# Design review: a nanobody against a Bacteroidota thiol peroxidase

Target thiol peroxidase: MNKKNKHQLLCTTLVLAASCFSITNGAFAQGKTAVNQSTKANKTAHMEETNGTTITLGGNTIHTVGKLPAVGTQVKDFTLTAVDLKEKTFSDYKGKYVIMNIFPSVNTGICSKSVRKFNEEAASLKNTTVLCISKDLPFAQKEFCGAQGIDHVVMLSDFRNDFGNTYGVQIKDGPMKGLLSRAVIVVDPEGKIVYEQQVPEIGQEPDYTAAKAAIK

Starting nanobody: EVQLVESGGGVVQPGGSLRLSCAASGFFDDLTLVYWYRQAAGIERELIASIFFDGNAQYADSVKGRFTISRDNSENTMYLQMNSLRAEDTGLYYCVKRDILDILSVDPEGIKHWGQGTLVTVSS

This is the structural model for those sequences.
């Protein structure tokens, strides 16, 4: 596999994902009336209307559909699709630490780096499973893993599931609407969330050290 | 390599208006994000306005309601209409395009194709 083919694959995937360019936000639905009457109190009430997380794409503001589940709470159940097209739930990984590495697509530089980085780290982690979660089709995930020698992490797809909405990580607006934002969640063997990071700029790497430190 | 030429800067009184233009030598495509930055003396460039290919525009709080970004894809030109100008708007103004794939690359800077800029001076 050569660099030219990787660049072509990355461009093709992002172009397809960008086909969902419709931007909807609460400011369009509600902001005009409240803004005209806005005081400090009204401004606070309008921030609650977005109910997602504010993040950036190359410094430009975009939003997620919701917020990550709080540290200290039990993991929300999920269904995701593995590379063999079988569905997986959280119970398939119960009894281990679980790192959920969430990102837009394996076909982009930072996303593929995060998968490779966690793949390297996973070999030294005790009683830990790493789930790499995106909206990529399982076929693309399988091809990526074969091409990159990825064999220590589990690739899971949300292409036909609802993980992005349940965990509040799906992008709500902008050119990457519909893809998952960049986030890391660490869950202990009893199912309690012990670490989370919503990465504030999608082009920024997650904090690998903090995620690893959450494992005991 | 895309060349960007900013124009329309000049000296204006507080409360005045200017319209900046940005002509690109390359083709704007669907993945292109289009930005205006400004740089006051001794300060790093700050993002002040951006527009997605679908027309959704975003603004820094310091210029919201006073500045309007637009693009004309048929002329490969981007505009920044600046109204109600203030002394703190003085600076060198740059237009920039960025590909989404570059933003998602391992290069965190991601911004390419800086021009020379156009100087805006709001008289004190």
């Amino acid at each position: 596999m050569n660099k030219k083919n990787k660049h072509q694959l990355l461009c093709t995937t992002l172009v397809l994902a960008a086909s969902c360019f419709s931007i909807t936000n609460g400011a369009f639905a509600q902001g005009k009336t409240a803004v005209n009457q806005s005081t400090k109190a009204n401004k606070t009430a309008h921030m609650e209307e977005t109910n997602g997380t504010t993040i950036t794409l190359g410094g430009n503001t975009i939003h997620t559909v919701g917020k990550l589940p709080a540290v200290g709470t039990q993991v929300k159940d999920f269904t995701l699709t593995a590379v063999d097209l079988k569905e997986k739930t959280f119970s398939d990984y119960k009894g281990k630490y679980v790192i959920m590495n969430i990102f837009p697509s394996v076909n982009t530089g930072i996303c593929s780096k995060s998968v490779r980085k966690f793949n390297e780290e996973a070999a030294s982690l005790k009683n830990t499973t790493v789930l790499c979660i995106s909206k990529d089709l399982p076929f693309a995930q399988k091809e990526f893993c074969g091409a990159q020698g990825i064999d220590h992490v589990v690739m899971l797809s949300d292409f036909r599931n609802d993980f992005g909405n349940t965990y509040g990580v799906q992008i709500k607006d902008g050119p990457m609407k519909g893809l998952l934002s960049r986030a890391v969640i660490v869950v202990d063997p009893e199912g309690k969330i012990v670490y989370e990071q919503q990465v504030p700029e999608i082009g920024q790497e997650p904090d690998y050290t903090a995620a690893k430190a959450a494992i005991k | 390599e895309v060349q960007l030429v900013e124009s329309g800067g000049g000296v204006v009184q507080p409360g005045g208006s200017l319209r900046l233009s940005c002509a690109a030598s390359g083709f704007f495509d669907d993945l292109t994000l289009v930005y205006w930055y400004r740089q006051a003396a001794g300060i790093e460039r700050e993002l002040i306005a951006s527009i997605f290919f679908d027309g959704n525009a975003q603004y820094a709080d310091s210029v919201k309601g006073r500045f309007t970004i637009s693009r004309d894809n048929s002329e490969n030109t981007m505009y920044l209409q600046m109204n109600s100008l203030r002394a703190e708007d003085t600076g060198l103004y740059y237009c920039v395009k960025r590909d989404i794939l570059d933003i998602l690359s391992v290069d965190p800077e991601g911004i390419k194709h800086w021009g020379q800029g156009t100087l805006v001076t709001v008289s004190s």

The site had three parts. Target residues L57 to I62 met nanobody Y35, S50, F52, Q58, R98 and I103. The target's G174 to M176 loop lay against F52, F53 and I100, while target T108 to I110 and I202 received CDR3 around L104.

Numbering is sequential along each chain, not an antibody scheme, and residues are the nanobody's unless assigned to the target. All structures and binding outcomes here were predicted computationally rather than measured.

## CDR3 and its CDR1 neighbours

Step 1 combined R98->Y and V106->N. R98 had hydrogen-bonded to the backbone of target G58, and V106 had rested on target G109. Predicted binding was essentially unchanged, so the starting sequence remained the working design. In a shifted pose, Y98 lay against target G58 and N106 against target I110. New contacts from Y35 and Q58 to target N60 may have offset the lost bond.

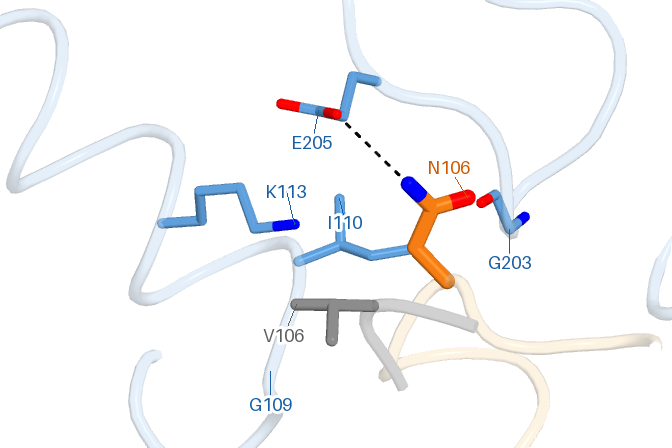
V106->N near target G109, I110 and K113, with the old side chain gray, the new one orange and target residues blue. Here and below, any dashes link polar atoms that lie close in one sampled model; the text goes by what most predictions agree on, which may be fewer bonds.

Step 2, S105->Y, replaced a serine that grazed target G109 and I110. The variant scored below the working design and could not be placed reliably. A ring may be too bulky beside the backbone bonds of neighbouring L104.

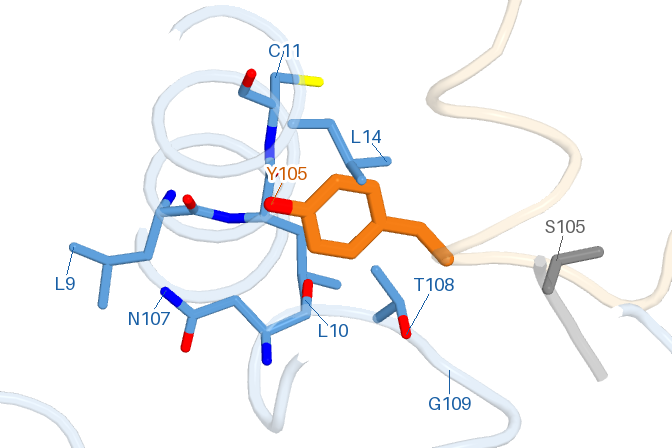
S105->Y laid onto the earlier pose, near target L10, L14, T108 and G109.

Step 3 paired Y35->G with L101->Y. Y35 had touched target N60 and hydrogen-bonded to the target's G58 backbone, while L101 only brushed target T108. Predicted binding was reduced. No dependable pose emerged, leaving the responsible replacement unclear.

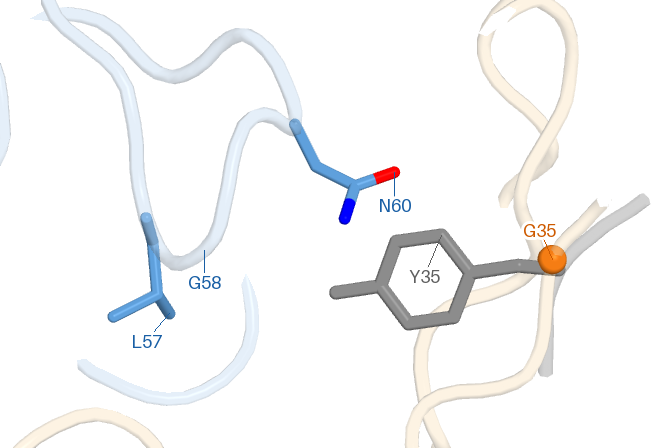
Y35->G beside target L57, G58 and N60.

Step 4 made Y35->M and L104->Y. L104 had nestled among target T108, M176 and I202, its backbone hydrogen-bonded to those of target G109 and I110. This pair was predicted to bind far worse, and its placement was uncertain. Tyrosine may fit the leucine's niche poorly, though M35 could have contributed.

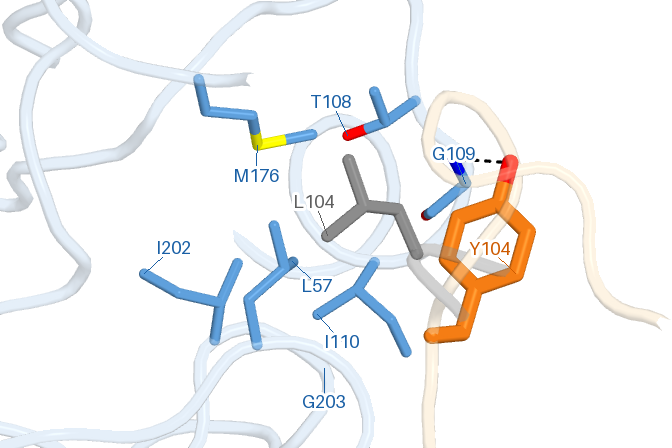
L104->Y among target T108, M176 and I202.

Step 5 changed the same leucine, L104->S, alongside N56->W at a CDR2 position without stable contacts. It scored far below the working design, with no trustworthy pose. Losing the leucine's hydrophobic surface was a plausible cause, but was not tested alone.

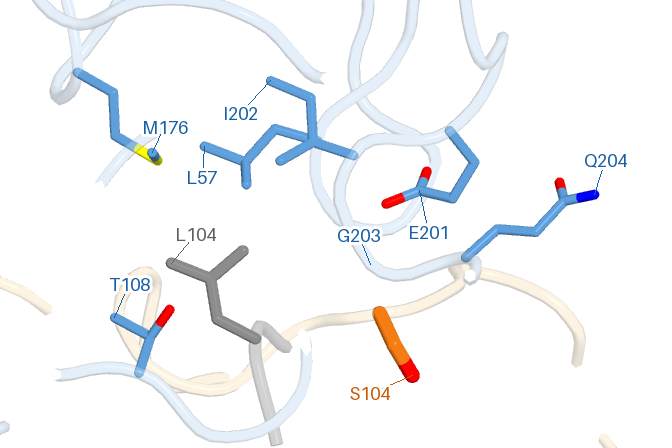
L104->S laid onto the earlier pose, with target T108, M176 and I202.

## The faces around target N60, P175 and G109

Step 6 introduced F52->H and D54->F. F52 had spanned target N60, I62, G174 and P175, whereas D54 had no lasting partner. Predicted binding was reduced, and the complex was poorly defined. The more polar histidine might cover that patch less well, though either replacement could have been responsible.

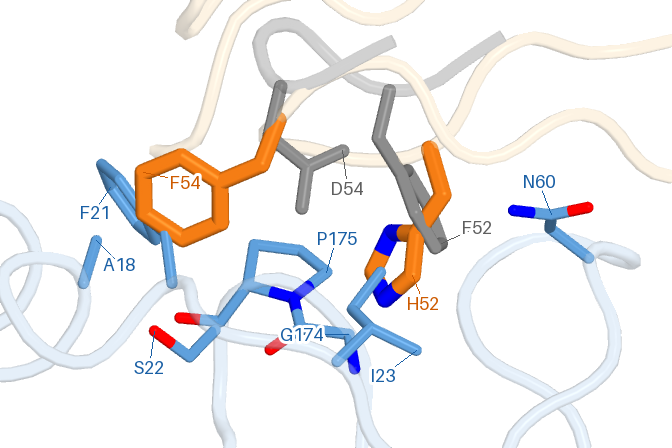
F52->H and D54->F laid onto the earlier pose, near target N60, G174 and P175.

Step 7 joined D54->H, outside the contacts, to L104->T, in the niche by target M176 and I202. The variant was predicted to bind worse and lacked a reliable pose. Threonine may underfill the niche, although H54 confounded that reading.

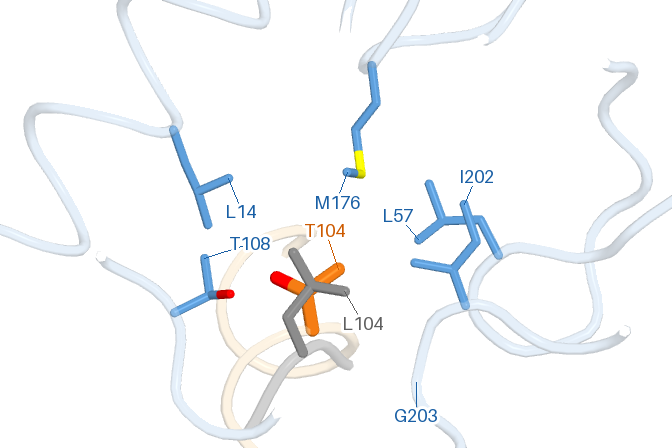
L104->T laid onto the earlier pose, among target T108, M176 and I202.

Step 8 tried L31->Y and L33->R in CDR1. L31 had no consistent contact, and L33 lightly touched target L57 and P175. The pair scored below the working design. Its placement was unresolved, but a charge near those nonpolar residues may have been unfavorable.

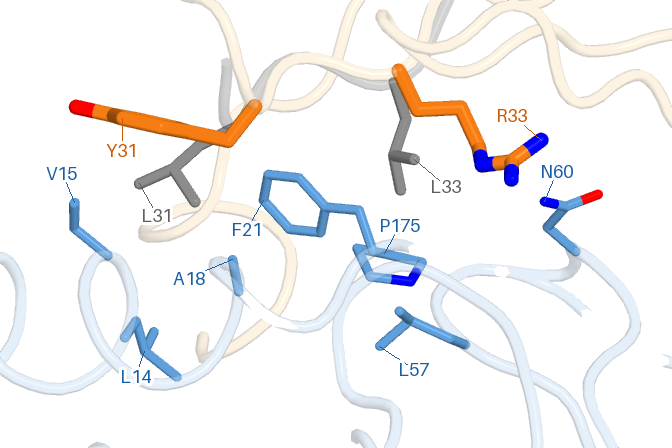
L31->Y and L33->R laid onto the earlier pose, near target L57, N60 and P175.

Step 9, Y35->F, removed the hydroxyl from the tyrosine that bonded to target G58. Predicted binding was about the same, and the replacement was not kept. F35 only skimmed target G58 and N60, and the shifted pose separated I100 from target M176. That hydrogen bond therefore seemed dispensable.

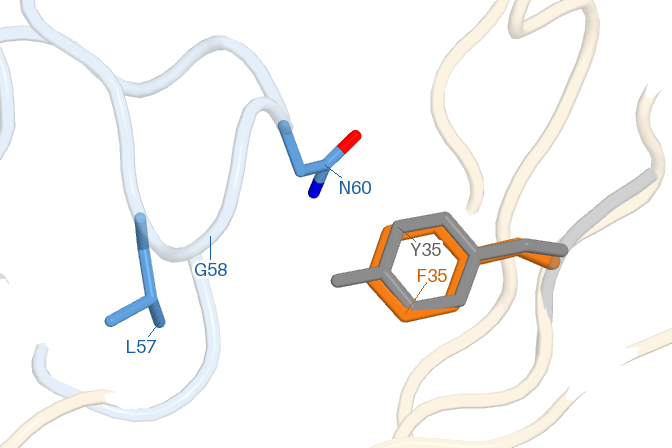
Y35->F next to target L57, G58 and N60.

Step 10 combined D54->L, at the noncontacting position, with Q58->K. Q58 had leaned on target T61 and hydrogen-bonded to its backbone. Predicted binding was reduced. K58 bonded to the backbone of target G59 instead, S50 lost its bond to target N60, and F52 left target G174 and P175. This displacement of CDR2 may explain the decline.

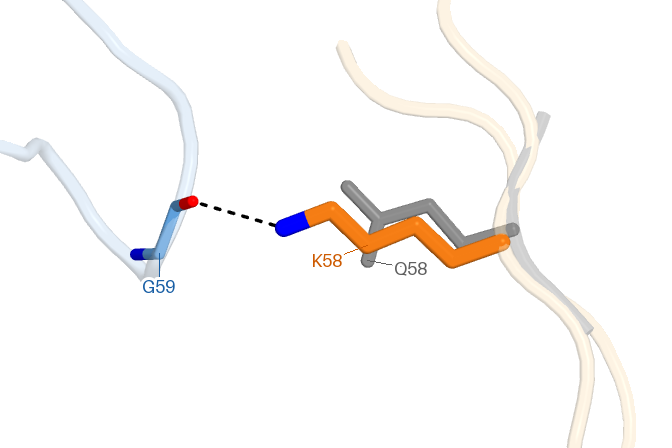
Q58->K near target G59, with the old binder laid onto the new pose.

Step 11 made S105->F at the fringe of target G109 and I110. It scored below the working design and gave no credible pose. Together with the tyrosine result, this suggested that aromatic bulk was the problem.

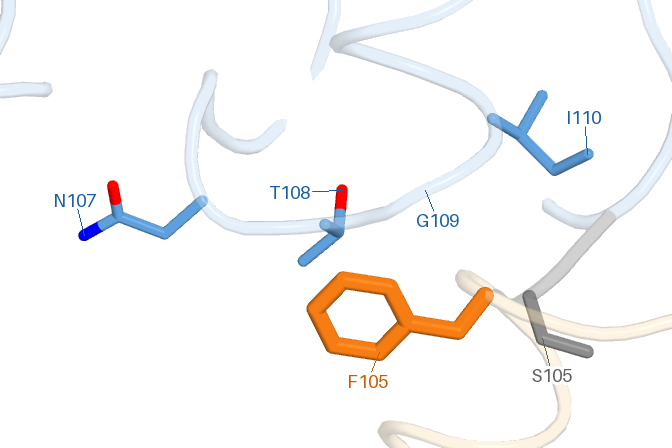
S105->F beside target N107, T108, G109 and I110.

Step 12 paired Y35->N with V106->D, replacing the tyrosine at target G58 and N60 and the valine on target G109. Predicted binding was greatly improved, and this became the working design. As the pose adjusted, N35 hydrogen-bonded to target N60, which L33 now also touched. D106 met target G109 and K113 and formed a salt bridge with target R116. Charge complementarity probably helped, since neutral N106 had made no such bridge, but neither replacement was tested alone.

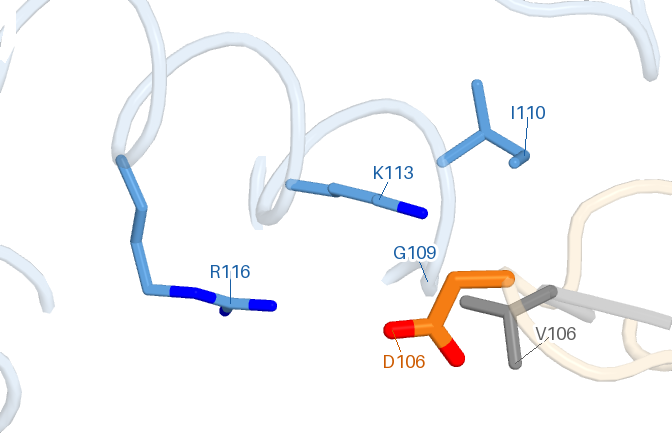
V106->D with target G109, I110, K113 and R116.

## The surface around target L57 and P175

Step 13, L33->I, altered the leucine now resting on target N60. The variant scored above the working design and took its place, retaining N35 and D106. I33 contacted target L57 and P175, while I100 lost a contact with target L57 in the shifted pose. Isoleucine's branching closer to the backbone may suit that nonpolar surface better.

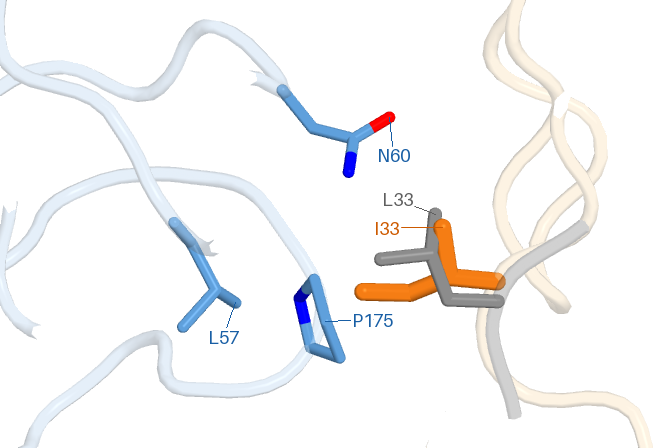
L33->I among target L57, N60 and P175.

Step 14, I100->F, enlarged a residue lying against target P175 and M176. Predicted binding was sharply reduced. F100 touched target L57 and M176 instead, while framework L47 lost its contact with target G59 and D106 lost target K113. The ring probably pushed the nanobody out of its earlier fit.

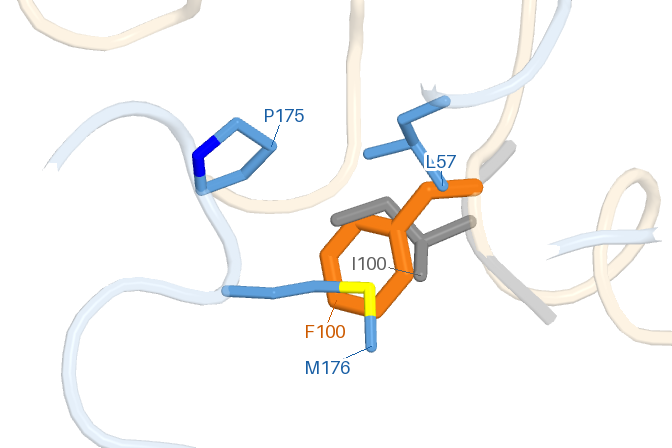
I100->F with target L57, P175 and M176.

Step 15 tested D54->Q alone, where the aspartate still had no stable target contact. The variant was predicted to bind far worse. Q54 found no partner either, yet T32 and I33 lost contact with target P175, and N35 switched its bond from target N60 to the target's G58 backbone. Direct contacts did not explain why this position mattered.

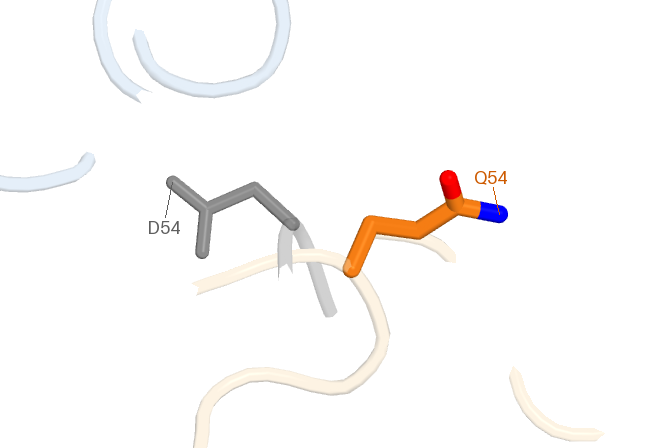
D54->Q with the old binder laid onto the new pose and no target residue close enough to draw.

Step 16 combined T32->Y with D54->H. Of the old residues, only T32 had a steady contact, with target P175. The pair scored below the working design. Y32 had no lasting partner, H54 merely grazed target G174 and P175, and I33, L47 and F52 lost target P175, G59 and G174 respectively. New contacts from I33 to target N60 and I100 to target L57 apparently did not compensate.

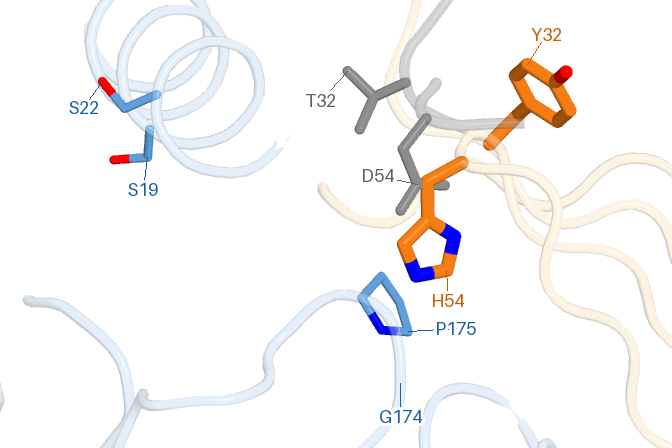
T32->Y and D54->H near target S19, S22, G174 and P175.

Step 17 made I33->V and S105->D. I33 had bridged target L57 and P175, and S105 had brushed target G109 and I110. Predicted binding was greatly reduced. V33 only skimmed target N60, and D105 remained peripheral. I100 gained target L57, but T32 lost target P175, L104 lost target I202, and the D106 salt bridge broke. The shorter side chain, the adjacent negative charges or both may have unsettled the pose.

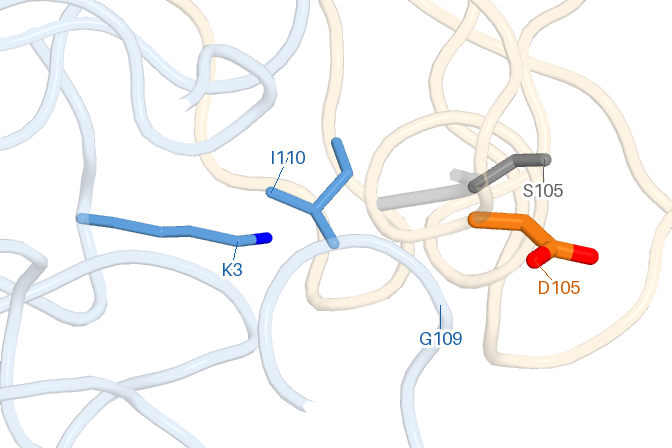
S105->D beside target K3, G109 and I110.

## The interface as a whole

The best design came from step 13. It carried L33->I, Y35->N and V106->D, had a confidently modelled interface, and was predicted to bind far better than the start.

Final nanobody: EVQLVESGGGVVQPGGSLRLSCAASGFFDDLTIVNWYRQAAGIERELIASIFFDGNAQYADSVKGRFTISRDNSENTMYLQMNSLRAEDTGLYYCVKRDILDILSDDPEGIKHWGQGTLVTVSS

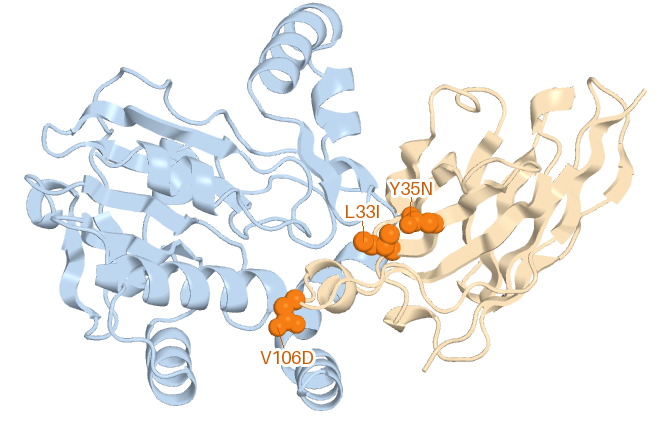
The final complex, with the target pale blue, the nanobody pale orange and side chains that differ from the start as orange spheres.

The predictions favored an aliphatic core: I33, I100 and I103 over the surface formed by target L57, P175 and M176, and L104 by target I202 with its backbone bonded to target G109 and I110. Aromatic F52 and small T32 helped cover target P175. Around this core they favored polar partners, with N35 and S50 for target N60, Q58 and R98 for the target backbone at T61 and G58, and acidic D106 facing target K113 and R116.

They disfavored aromatic rings at 100 and 105. Every variant replacing L104 or F52 also scored lower, though always with a second replacement. The predictions likewise favored keeping D54, despite its lack of a steady target contact.